# Side-chain preferences of a minibinder against heme oxygenase

The target was heme oxygenase from Alphaproteobacteria.

Target sequence: MSARCDHAPALRAKLRAATQDHHQSLDTALGRLDLAEREDYVRFLTVQARARAGVETWLARYCPPEWMPPSQAAALERDISDLGHAPLRTTPAFAHGDEGPVAWLGAAWVLAGSSLGNRMMERDLSARAPSGWPMAFLRDSAMPAYFKALRPLLEAIDVNPGAERTATAVFDHFMAEARQQLDKVAA

Starting minibinder sequence: GPDPKKQIKLLKKMIKVLKKIRKGYTKELEKEFIKLLEEYIEASGGQDDAALHLMKMFYITPPDDVFLIAGMPILKRMQYTLEALQ

The predicted pose of the binder on its target:
């Protein structure tokens, strides 16, 4: 991987800038869901479970093995099952990642960054959700630890358009699943 | 002890600043939000666990990352608290 040049913005800063609007759009879409309501919470968890599966499969091909993010699939399956819903049988493939050697950082950044939002959602639901609300996904500690480890790498690497495109593509992948679940609400 | 009237006033200000940050992050807006959060924690008598957790997040994670990634959950949590106090 390329060493960072003097005064060039780090990859982290460029990923943040490149994805700000996509992140806000996804937040707005998912923000329509009340996670203290059973059906909305299942919709939220389903978006996470369906979107992450394809991205994890893609990362398994393009990410160095020592940088593979921890899977959250088991936590998501447990929560969905505890809410009385069947396991997901199929999930959409993620095929729009860039194939350059640094591009996987864009996907890893998006998957790992969600961990910051999960803690705040967990605090919110602990205050107002029904008793026994399953929160294995929101309470996962492995992804926050991974994100902390990833951050210095993102600061050491130069800007890379492939990583930026991959990060946007992952947000688009999540947004497609979010729209699918929100269309069910409107019906 | 807690001062709900002051909590309400500070939450309204924090929500406005957070919405500005979400439109365009600046270091000045970050400083303003964190100062309001400190005042809010004092007004809550230290009894708002989500606010205390948020302050810890700012100490261990760059605040611009916190705002970008967790901004909507933070906003929703503050809005729910405001509703409960009113």

No binding measurements enter this account, and every structure and outcome in it is a prediction.

## Binder helix 4 and the helix 1 contact

The first variant, I69H, ranked far better than the starting design. In binder helix 4, I69 had rested against target G113, L116 and F147, and histidine kept these neighbours while also reaching target W109. Nearby, binder D65 gained a salt bridge to target R151, although binder R77 lost its hydrogen bond to the backbone of target D124. A flat imidazole ring probably suited this partly aromatic site better than a branched aliphatic chain. The variant became the working design.

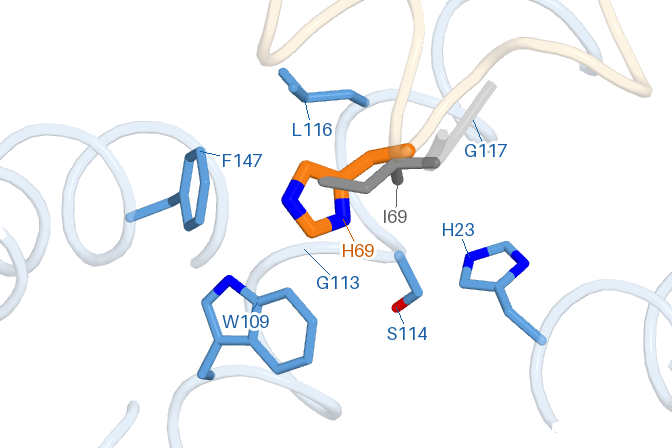
I69H is shown with the old side chain in gray, the new one in orange, and target residues including W109, G113, L116 and F147 in blue. Each close-up shows one of several predicted models, with close polar atoms joined by dashes; the text counts only contacts that most of the models share.

Y80H, further along the same helix, was superior by the score and was carried forward. Tyrosine had lain against target D124 and R128 but hydrogen-bonded only to R128, whereas histidine bonded to both and still leaned on the arginine. Binder R77 also recovered its bond to the target D124 backbone. Because imidazole can donate and accept hydrogen bonds, it was plausibly a good match for an acid and a base lying close together.

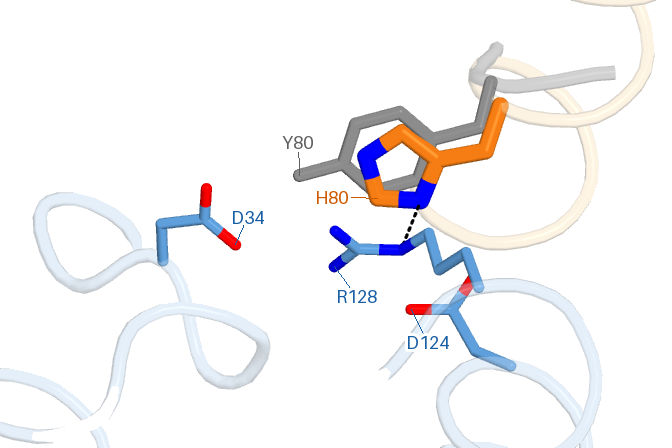
Y80H is shown with target D124 and R128.

In helix 1, R22E ranked worse than the working design and was set aside. Arginine had formed a salt bridge with target D27 and, through its backbone, a hydrogen bond to target Q24. Glutamate touched and hydrogen-bonded to Q24 but could not pair with D27. The likely liability was the placement of a negative charge near the target's own carboxylate.

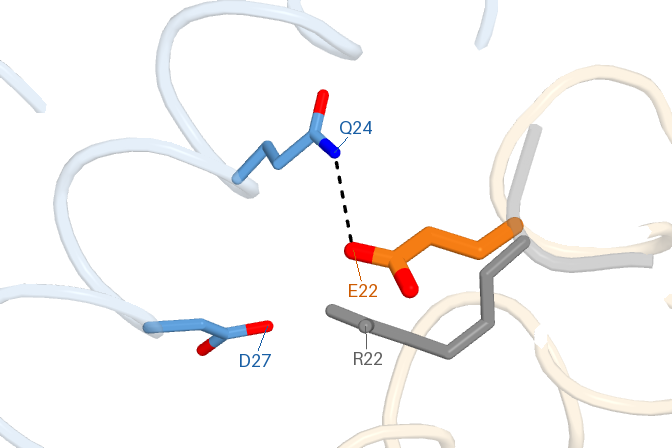
R22E is shown beside target Q24 and D27.

## The amino-terminal turns of helix 4

The substitution D65Q was expected to reduce affinity greatly, so aspartate was retained. Binder D65 had formed salt bridges with target R12 and R151. Glutamine still touched R12 and found a hydrogen bond to target W109, but the ion pairs were gone, as was the contact between binder M57 and target M120. A neutral amide was apparently a poor replacement for a carboxylate among these arginines.

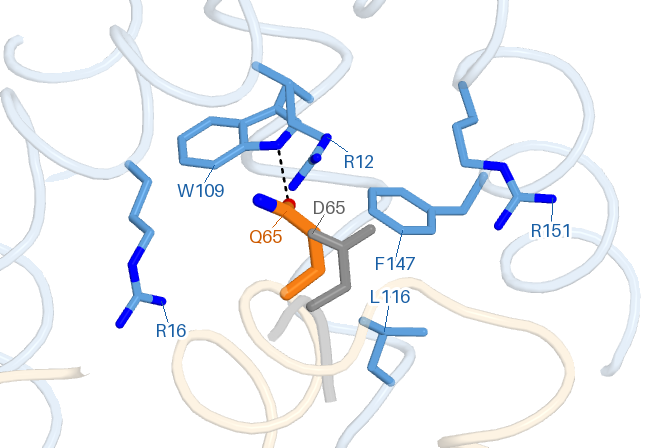
D65Q is shown among target R12, R16, W109 and R151.

One turn away, L68Y ranked better and entered the working design. Leucine had contacted target R16 and W109, with a hydrogen bond from its backbone to target H23. Tyrosine preserved this arrangement, settled against H23, and added hydrogen bonds to H23 and to the side chain and backbone of target T19. Meanwhile, binder D65 exchanged target R151 for R16 as a salt-bridge partner. The gain probably arose because the ring maintained the nonpolar packing while carrying a hydroxyl to polar groups that leucine could not engage.

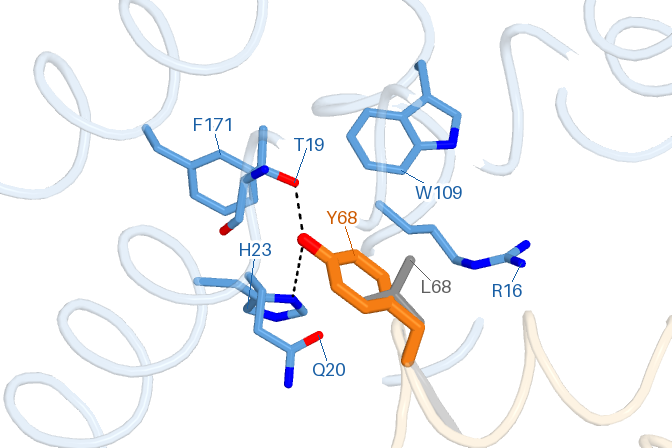
L68Y is shown with target R16, T19, H23 and W109.

At the same position, Y68Q was far inferior by the score, and tyrosine stayed. Glutamine touched and hydrogen-bonded to target R16 and kept the backbone bond to target H23. However, it gave up the bonds to target T19 and the packing against H23 and W109, and binder D65 lost its salt bridge to R16. Hydrogen-bonding capacity without a broad nonpolar surface seemed insufficient here.

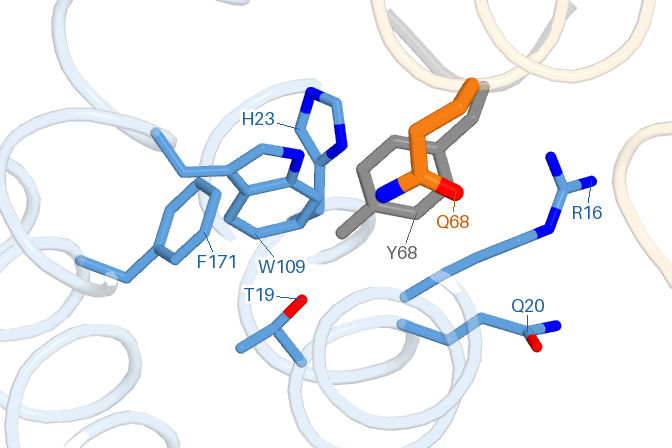
Y68Q is shown with target R16, T19, H23 and W109.

The D65K variant ranked far worse than the working design and was discarded. Aspartate had been paired with target R12 and R16, whereas the lysine variant yielded no reliable binding geometry from which to read new contacts. Repulsion from the target's arginines was a reasonable inference, and together with D65Q the result pointed to a need for negative charge at this position.

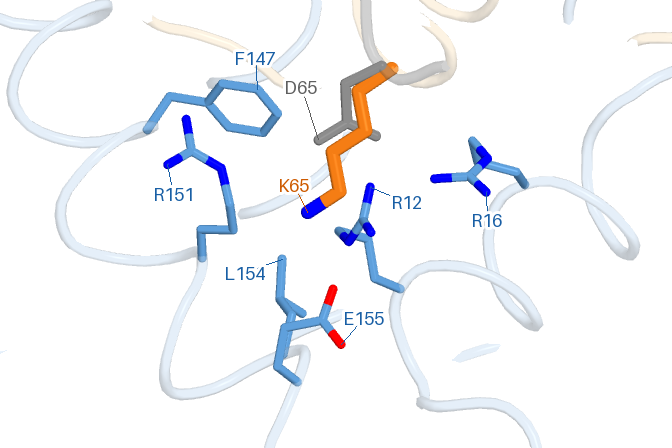
D65K is superimposed on the earlier design's pose, near target R12, R16 and R151.

With Y68R, a large reduction in affinity was predicted, and the working design again stood. The variant could not be placed on the target with confidence, so the fate of tyrosine's contacts with target R16, T19, H23 and W109 could not be traced. Arginine lacked the phenol ring and would have brought a positive charge close to R16, and either difference may have contributed.

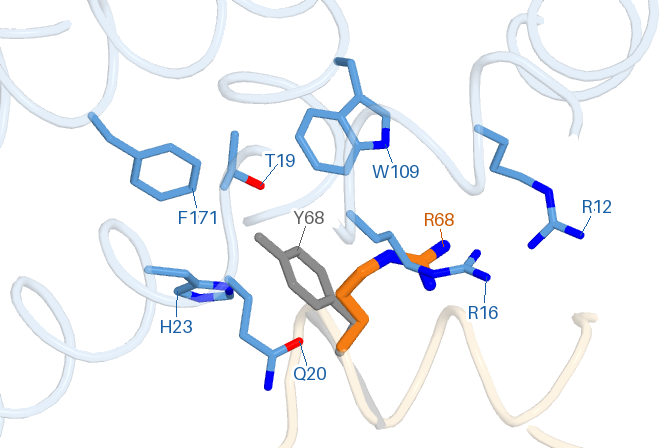
Y68R is overlaid on the earlier design's pose, with target R16, T19, H23 and W109.

## The loop before helix 4 and the surrounding helices

T61N, in the loop preceding helix 4, left the ranking essentially unchanged. Threonine had only grazed target L116 and R151. Asparagine sat more closely against L116, and the adjacent binder P62 gained contact with target R12. These additions apparently carried little weight, and the substitution was not adopted.

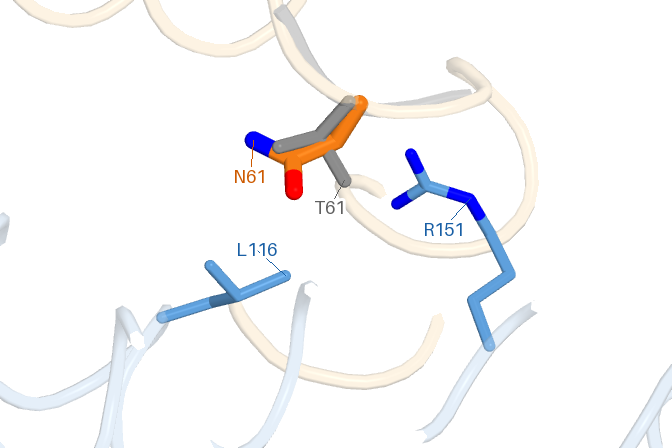
T61N is shown with target L116 and R151.

In helix 3, D49E was about level with the working design by the score. Aspartate had formed a salt bridge with target R123, while the longer glutamate made only marginal contact with it. This suggested that the ion pair contributed little, as is common where water competes for surface charges. Aspartate remained in place.

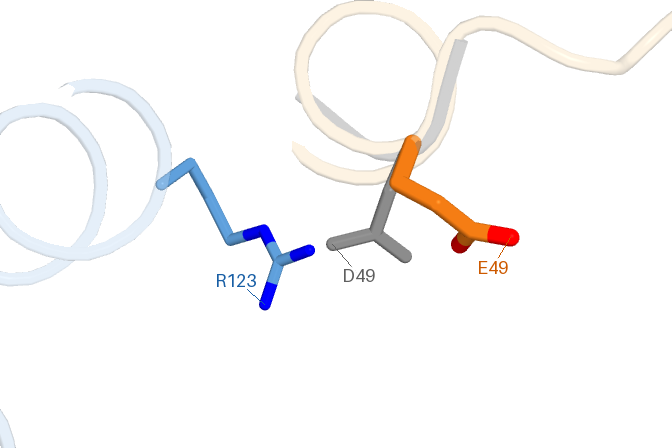
D49E is shown next to target R123.

The helix 1 substitution R22M was expected to leave affinity much as it was, and it was not kept. Methionine gave up the salt bridge to target D27 and merely brushed target Q20. Since a neutral residue could abandon this bridge without evident cost, the earlier penalty for R22E was more plausibly due to the added negative charge than to the missing arginine.

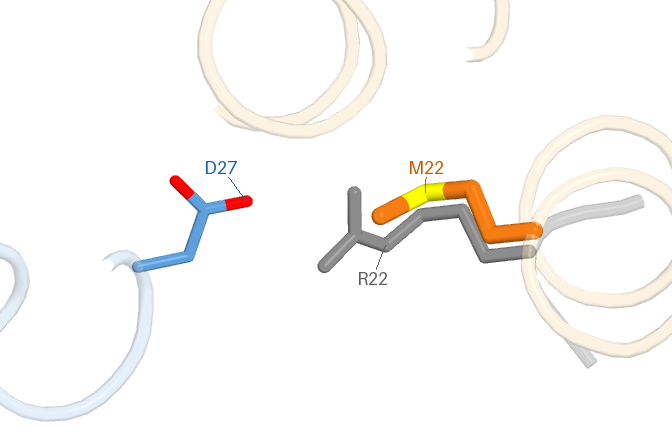
R22M is shown with target D27.

M72Y, in the middle of helix 4, ranked about the same as the working design. Methionine had lain against target D27, and tyrosine extended the contact to target G31. At the same time, hydrogen bonds were lost between the binder Y68 backbone and target H23, and between binder K76 and the G31 backbone. The extra packing may have been offset by these losses, and methionine was retained.

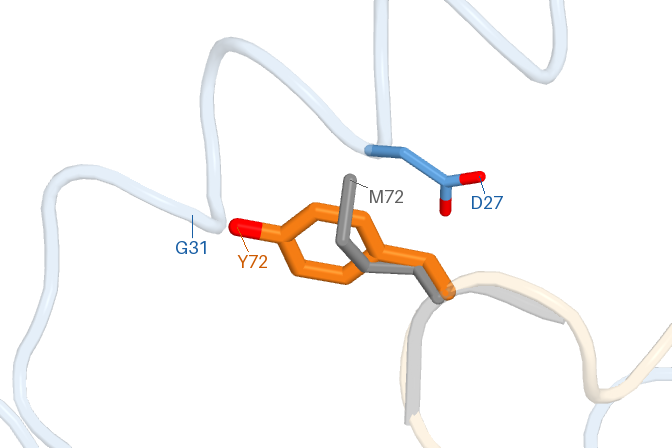
M72Y is shown with target D27 and G31.

## Contacts with target residues 116 to 123 and D27

H53E, in helix 3, was expected to enhance affinity and was taken into the working design. Histidine had rested against target R119 and R123. Glutamate maintained both contacts and added a salt bridge to R119, while binder K76 regained packing against target G31. Replacing a largely neutral ring with a carboxylate probably gave this basic patch a more complementary partner.

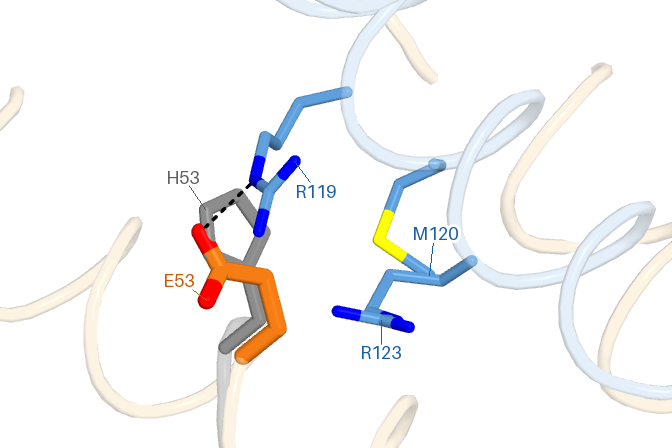
H53E is shown with target R119, M120 and R123.

The helix 4 variant A70L was far inferior by the score and was dropped. Alanine had touched target L116. Leucine reached target G117 as well, but binder M57 lost its contact with target M120. The contacts alone did not explain so large a penalty, although the bulkier side chain may have crowded a place where the binder and target helices approached closely.

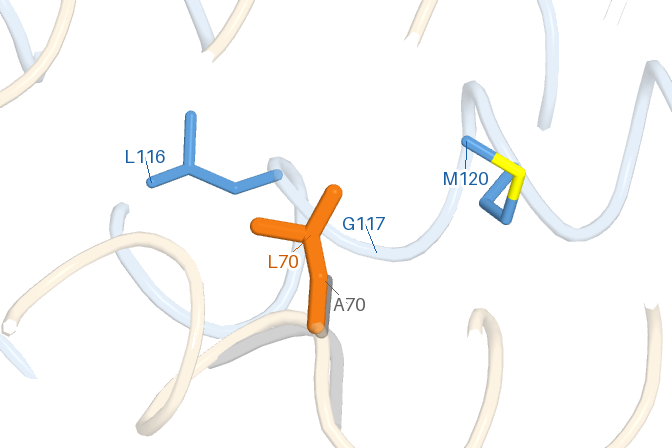
A70L is shown against target L116, G117 and M120.

For R22T, in helix 1, the ranking did not shift appreciably, and arginine stayed. Threonine lacked the salt bridge to target D27 and scarcely reached target Q20, and binder K76 no longer packed against target G31. As with methionine, a neutral side chain seemed to be tolerated at this position.

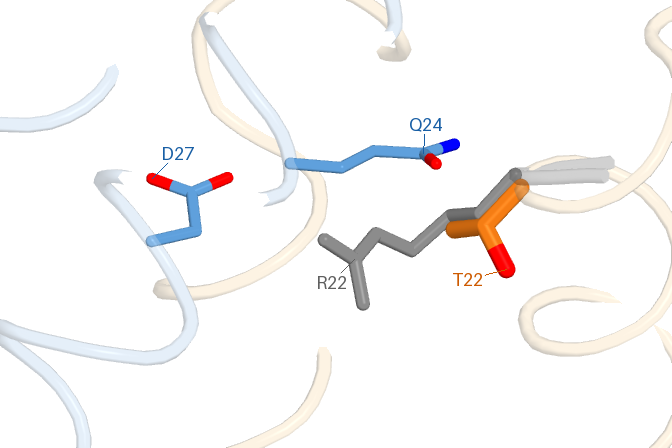
R22T is shown with target Q24 and D27.

## The interface as a whole

The best design overall combined H53E/L68Y/I69H/Y80H. It ranked far better than the starting design, and its interface was predicted with confidence.

Final sequence: GPDPKKQIKLLKKMIKVLKKIRKGYTKELEKEFIKLLEEYIEASGGQDDAALELMKMFYITPPDDVFYHAGMPILKRMQHTLEALQ

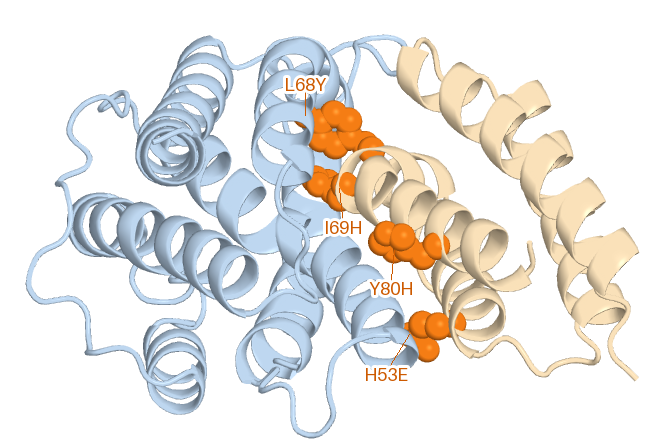
The whole final complex is shown with the target in pale blue, the binder in pale orange, and the side chains that differ from the start as orange spheres.

The predictions favored an interface carried mainly by binder helix 4. Near its beginning, acidic D64 and D65 paired with target R12 and R16, although only position 65 was tested. Position 68 was best served by tyrosine, which combined ring packing with hydrogen bonds to target T19 and H23. Histidine was preferred to isoleucine at position 69, beside target W109 and F147, and to tyrosine at position 80, beside target D124 and R128. Helix 3 benefited from glutamate at position 53, facing target R119. Binder L54, M57, P73 and I74 covered the nonpolar surface around target L116, M120 and M121, but they were never varied, so their importance was inferred from contacts alone.

The predictions were largely indifferent to the substitutions tried at binder positions 49, 61 and 72, and to neutral residues at position 22. They disfavored removing or reversing the charge at 65, replacing the ring at 68 with glutamine or arginine, enlarging A70 to leucine, and placing an acid at 22 near target D27. The favored binder thus offered carboxylates to target R12, R16 and R119, polar rings at positions 68, 69 and 80, and a small side chain at position 70.